# Shaping a nanobody against a YbaB/EbfC protein

The target was a YbaB/EbfC DNA-binding family protein from Tomitella, possibly a single domain of it.

Target sequence: MADQGMTVESGDGMAAAVESAWTQVERLRGCAEQMRAAVGTGSSADGSVEAEVDGLGMPAALRLHEEVRALRGPELGARVVEAFAAASHDLARRHRAVQVELGLA

Starting nanobody sequence: QVQLVETGGGLVQTGGSLRLSCKASGRTSDIKIMGWFRQAPGKERDFVAKIYWRGGRTTYADSVKGRFTISRDNASNMVYLLMNNLKPEDTAVYYCAAQEGPFSPFERPEDADYWGQGTQVTVSS

The predicted pose of the binder on its target:
């Protein structure tokens, strides 16, 4: 019936333990791969700046729409930071979803 | 707390037009994006259009570009979806939705913080 763990003394028991450990490693590898492939996206509050971050959270894209031409430098800077912060938050949500889907969260 | 109420749905022939309305009430000062999603029978809820409350920039799903127009009336807290040249594949329950933030793309259902109850649009052949 149930293995109490004290019977891991046969070659079959050792082989099963190794196979189980390998399966868990592959599941973790798959999760990491999907998380690295994910892209987080976000925008400033007015939609004038859009940003993307890659699966490692690094800046990957920045789109400035026509409305930014009326902004002074510090205002534009704030919009860019806001957009990347939103993109980072989106990436975190996507990472969480991958972990849940694969049974790791 | 924000309540969204849709009106304007109904039955229309192919090639016809409808205008949907969404009234936002409650603590609306924090709403940054409003828009529309739709759910056809047996399908997932899909993005249709959005409008940024500040600045008024709009974005549309590819399937409705050129046919649908989203607009707003700041004074009445209303958002509209004018649907022209309707096709049978536009048949769905249309949902008004809103986001306070963070300012994610607002193109997936999980990006919305508030939902209306939906209004049926049926386009007959």

The site on the target spanned a strand surface bearing Thr41, Glu50, Glu52 and Arg63, a turn running from Ser43 to Ser48, and a helix bearing Ala86, His89, Asp90, Arg93 and Arg94. The nanobody approached it with two loops, CDR2 and CDR3. Each trial altered the best design so far, called the template, and was compared with it. All structures and outcomes described here were computed, not measured.

## CDR3 along the strands and turn

Trial 1 changed binder Phe103 to Asn and Pro105 to Arg. Phe103 had hydrogen-bonded through its backbone to target Ser43 and rested against Ser44 and Ala45, while Pro105 lay on target Thr41. The modelled interface improved, and this variant became the template. Asn103 kept the backbone pairing and added hydrogen bonds to target Ser43 and the backbone of Ser44 and Ala45. Arg105 formed a backbone hydrogen bond to target Thr41 and a salt bridge with Glu52. These bonds probably outweighed losses elsewhere, though neither substitution could be credited alone.

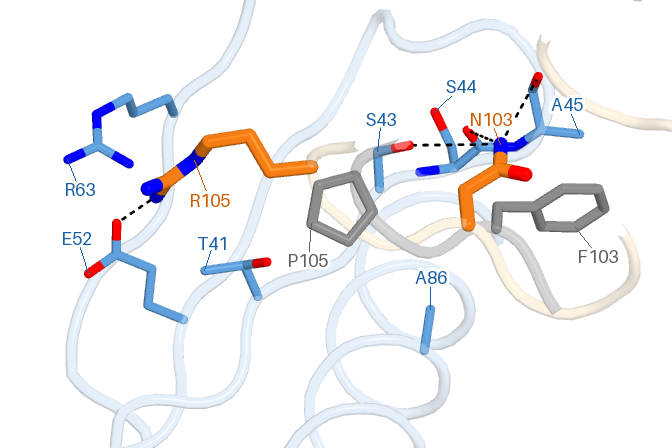
Phe103 to Asn and Pro105 to Arg, with old side chains in gray, new ones in orange, and target residues including Thr41, Ser43 and Glu52 in blue. Throughout, dashed lines are the polar contacts of just the one model drawn; the text goes by what most predictions agree on, which may be fewer bonds.

## Contacts around the turn

Trial 2 changed binder Tyr52, which lay against target Asp46 and Gly47, to Gln. The substitution was predicted to be strongly deleterious. The nanobody could no longer be placed with confidence, suggesting that the broad aromatic ring helped seat it on the turn.

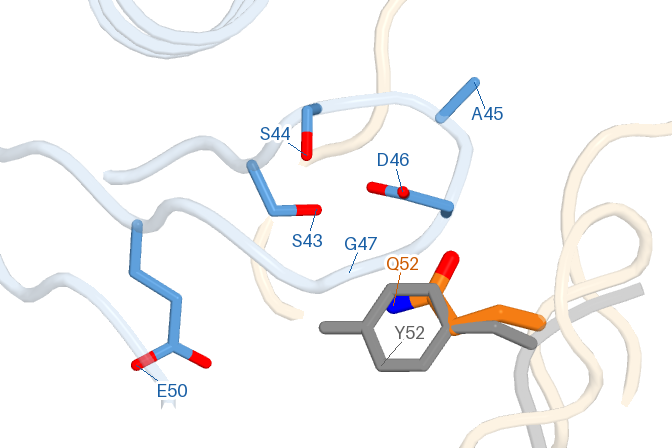
Tyr52 to Gln, beside target Ser43 to Gly47 and Glu50.

Trial 3 changed binder Pro102, which touched Ala86 and His89 on the target helix, to Gly. The modelled interaction got weaker. Glycine only grazed Ala86, and binder Asn103 lost hydrogen bonds to target Ser43 and Ser44, although new contacts appeared elsewhere. The rigid proline probably both met the helix and held its neighbour in position.

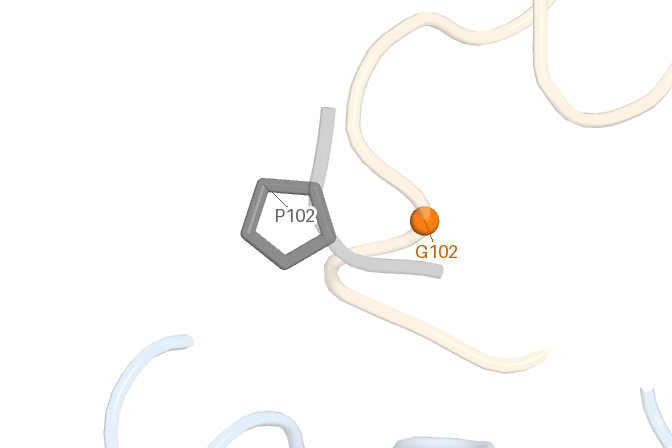
Pro102 to Gly, with the old binder laid onto the new pose.

## The acidic patch on the strands

Trial 4 combined binder Arg57 to Gln with Arg105 to Glu. Arg57 had touched target Gly47 and His65 and paired with Glu67, while Arg105 paired with target Glu52. The modelled interface deteriorated sharply, and no reliable pose emerged. Removing both positive partners and placing an acid near target Glu50 and Glu52 was a plausible cause, but the effects could not be separated.

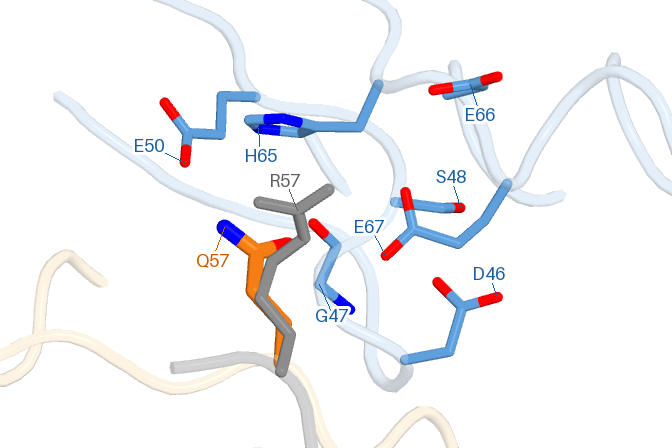
Arg57 to Gln, near target Gly47, His65 and Glu67.

Trial 5 changed only binder Arg105, the partner of target Thr41 and Glu52, to Met. This was predicted to be deleterious. Methionine lay against target Thr41, Gly42 and Glu50, but the salt bridge and backbone hydrogen bond were gone. Nonpolar contact apparently could not replace them, even with a new salt bridge between binder Lys50 and target Glu50.

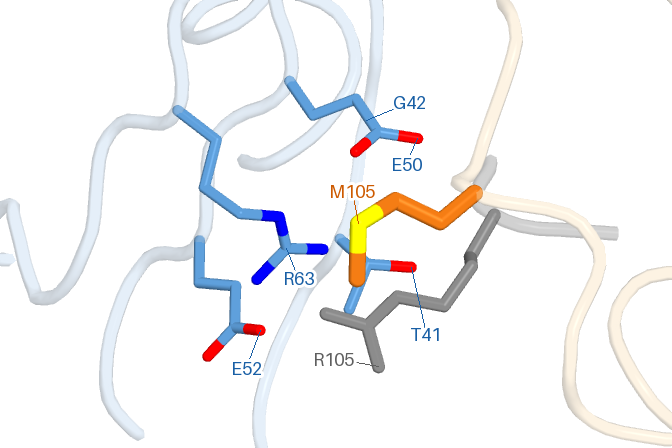
Arg105 to Met, with target Thr41, Gly42, Glu50, Glu52 and Arg63.

## CDR2 at the tip of the turn

In trial 6, binder Arg54, which rested on target Ala45 and Asp46, was changed to Tyr. The substitution was predicted to be neutral and was not kept. Tyrosine touched only Ala45, so the positive charge seemed dispensable here.

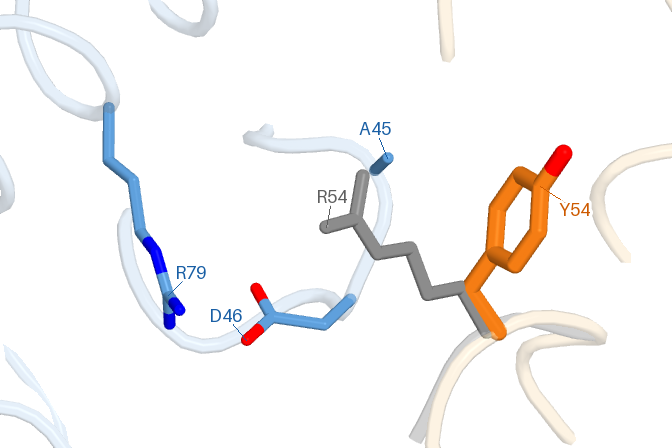
Arg54 to Tyr, near target Ala45, Asp46 and Arg79.

Trial 7 changed the same Arg54, still against target Ala45 and Asp46, to Ile. The modelled interaction got stronger, and Ile54 entered the template. Isoleucine touched the same residues, so the contacts did not explain the gain. A compact, branched side chain may have fitted the turn more easily than a flexible arginine or a bulky tyrosine.

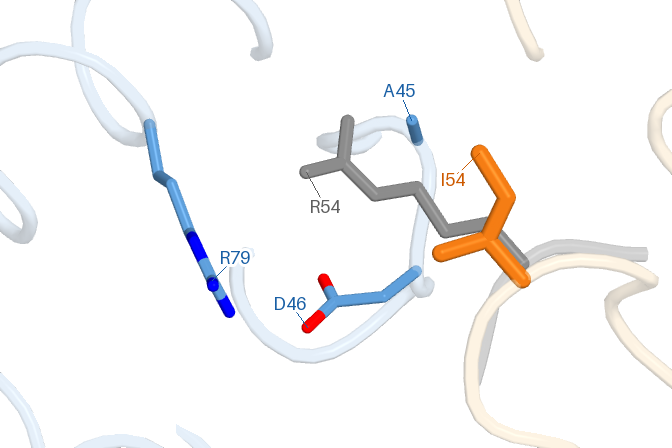
Arg54 to Ile, near target Ala45, Asp46 and Arg79.

## The strand surface and the adjoining turn

Trial 8 changed binder Arg105, which contacted target Thr41 and paired with Glu52, to Tyr. The modelled interface improved, and the substitution was carried forward. Tyrosine kept the backbone bond to Thr41, lay across target Thr41, Gly42, Glu50 and Glu52, and hydrogen-bonded to Glu52, Arg63 and the backbone of Ala51. It probably suited this surface by offering both a flat ring and a hydroxyl able to donate and accept hydrogen bonds.

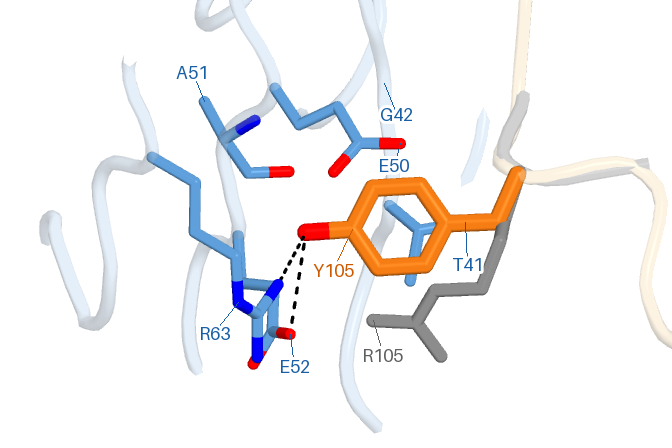
Arg105 to Tyr, with target Thr41, Gly42, Glu50, Ala51, Glu52 and Arg63.

Trial 9 paired binder Tyr52 to His with Asn103 to Asp. The tyrosine had covered target Asp46 and Gly47, and the asparagine had bonded to Ser43, Ser44 and Ala45. Together the substitutions were predicted to be strongly deleterious, and the pose became uncertain. Histidine offered a smaller ring, and aspartate lacked the amide's hydrogen-bond donor; either or both could have been responsible.

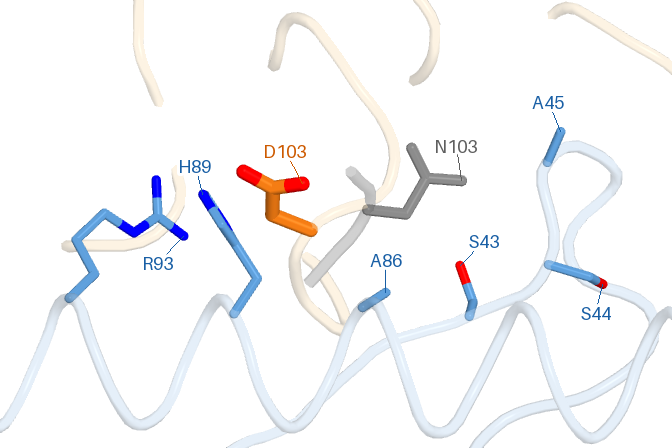
Asn103 to Asp, with target residues including Ser43, Ser44 and Ala45.

Trial 10 changed binder Tyr105, which spanned the target strands from Thr41 to Arg63, to Asp. The modelled interaction got much weaker. Only the contacts with Thr41 survived. Aspartate was probably too short to cover the surface, and its charge was poorly matched to target Glu50 and Glu52.

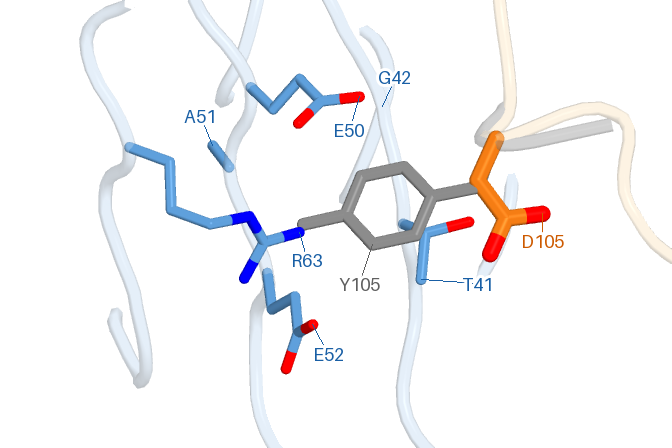
Tyr105 to Asp, near target Thr41, Glu50, Glu52 and Arg63.

In trial 11, binder Tyr52, lying on target Asp46 and Gly47, was changed to Glu. The modelled interface deteriorated severely, leaving no dependable pose to inspect. Repulsion from Asp46 may have contributed, but uncharged glutamine had also fared badly, which pointed to loss of the ring as the shared cause.

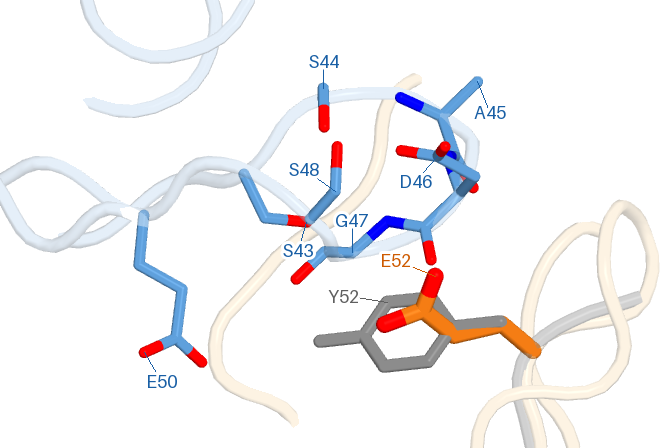
Tyr52 to Glu, with the variant laid onto the earlier design's pose near target Asp46, Gly47 and Glu50.

Trial 12 changed binder Tyr105, with its hydrogen bonds to target Ala51, Glu52 and Arg63, to Glu. The substitution was predicted to be highly deleterious. Like aspartate, glutamate held only target Thr41, and a salt bridge gained between binder Arg108 and target Asp90 did not compensate. A longer acid was apparently no replacement for the ring.

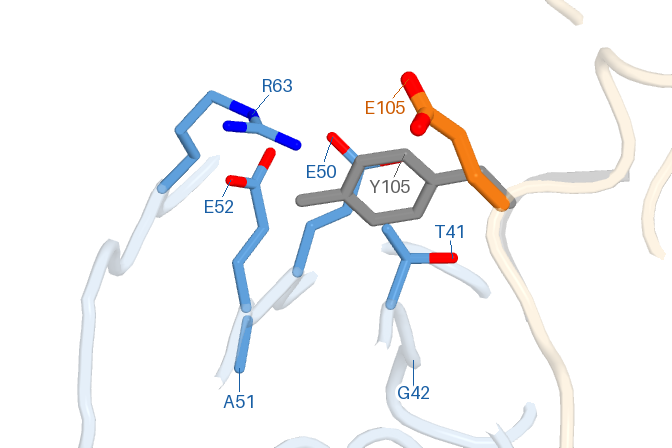
Tyr105 to Glu, near target Thr41, Glu50, Glu52 and Arg63.

## CDR3 against the helix

Trial 13 changed binder Pro102, seated against target Ala86 and His89, to Thr. The modelled interaction became far weaker. Threonine left the helix, touched target Ser43 and Ala45, and took over the backbone pairing with Ser43 from binder Asn103. As with glycine, removing proline seemed to let the loop shift at the expense of Asn103.

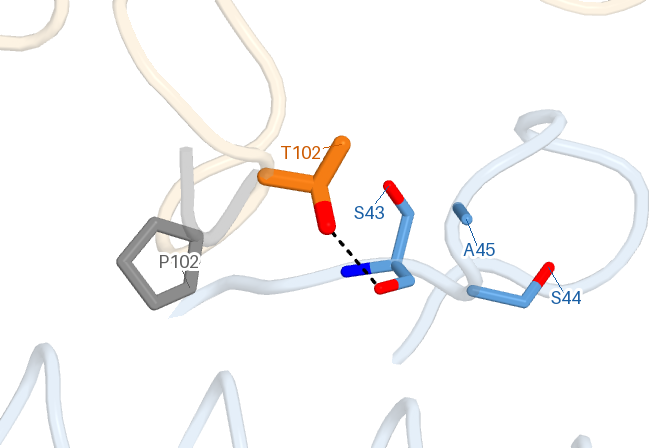
Pro102 to Thr, with the old binder laid onto the new pose beside target Ser43, Ser44 and Ala45.

Trial 14 changed binder Arg108, which sat near the like charge of target Arg94, to Gln. The modelled interface was essentially unchanged, and the template kept its arginine. Glutamine only brushed Arg94, suggesting that any repulsion there had cost little.

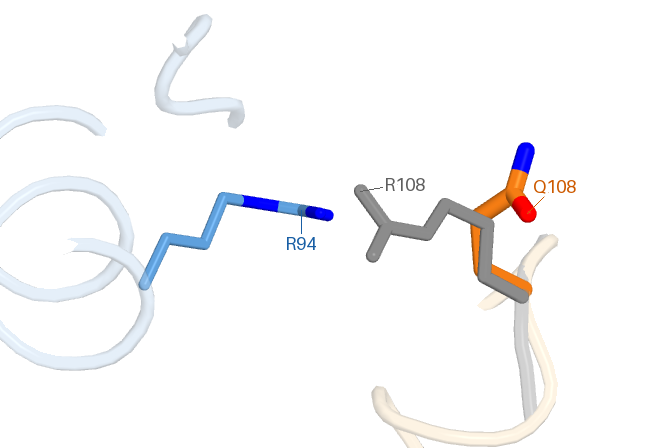
Arg108 to Gln, beside target Arg94.

## The strands and the flanks of the site

In trial 15, binder Tyr105, which covered target Thr41, Gly42, Glu50 and Glu52, was changed to Asn. The modelled interface deteriorated greatly. Just the backbone bond to Thr41 remained. Because asparagine is uncharged, the earlier results with acids probably reflected lost reach and packing, and not charge alone.

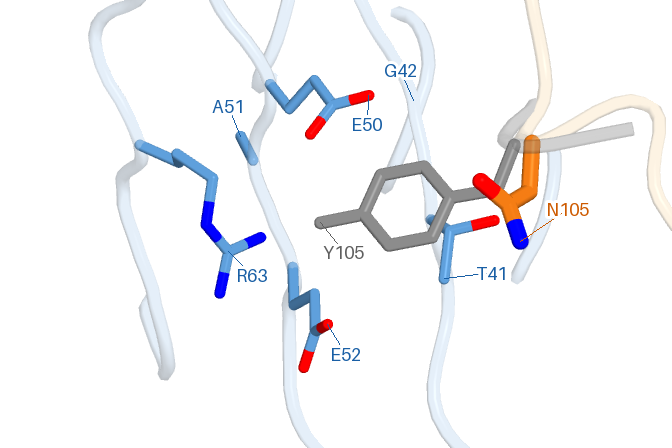
Tyr105 to Asn, near target Thr41, Gly42, Glu50 and Glu52.

Trial 16 combined binder Arg57 to Ser with Glu110 to Ile. Arg57 had contacted target Gly47, His65 and Glu67, whereas Glu110 scarcely reached target Arg93. The pair was predicted to be strongly deleterious. Serine hydrogen-bonded to target Glu67 and the backbone of Asp46 but lost the salt bridge and the His65 contact, while isoleucine rested on target Arg94. Binder Pro102, Asn103 and Tyr105 also gave up contacts. Loss of the long, charged arginine was a plausible cause, although no variant isolated it.

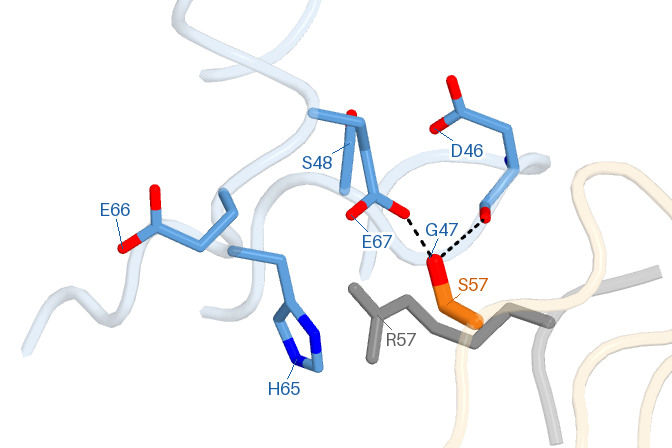
Arg57 to Ser, near target Asp46, Gly47, His65 and Glu67.

## The interface as a whole

The best design was the template from trial 8, carrying Arg54 to Ile, Phe103 to Asn and Pro105 to Tyr. Its interface was modelled with confidence and was predicted to be far better than that of the starting nanobody.

Final sequence: QVQLVETGGGLVQTGGSLRLSCKASGRTSDIKIMGWFRQAPGKERDFVAKIYWIGGRTTYADSVKGRFTISRDNASNMVYLLMNNLKPEDTAVYYCAAQEGPNSYFERPEDADYWGQGTQVTVSS

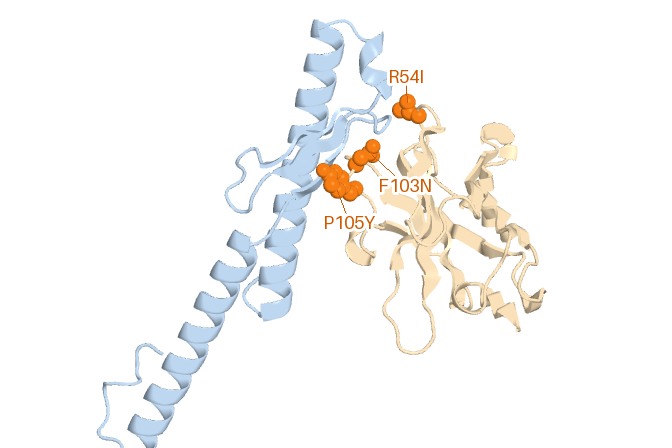
The whole final complex, with the target in pale blue, the binder in pale orange, and the substituted Ile54, Asn103 and Tyr105 as orange spheres.

The predictions favored a binder that covered the target's strands and turn with a tyrosine each. On the strands, Tyr105 combined broad packing with hydrogen bonds; arginine served less well, and methionine less well than arginine. On the turn, the preferred residues were Tyr52 over target Asp46 and Gly47, a compact hydrophobic side chain at binder position 54, and probably a hydrogen-bonding amide at 103, supported by Pro102 against the helix. A long, positive side chain at binder position 57 also appeared useful for reaching target Glu67, though positions 57 and 103 were only ever changed alongside others. Position 108 tolerated losing its charge.

The predictions argued against acidic or small polar residues at binder position 105, against giving up the tyrosine at 52, and against replacing Pro102 with a residue that let CDR3 shift.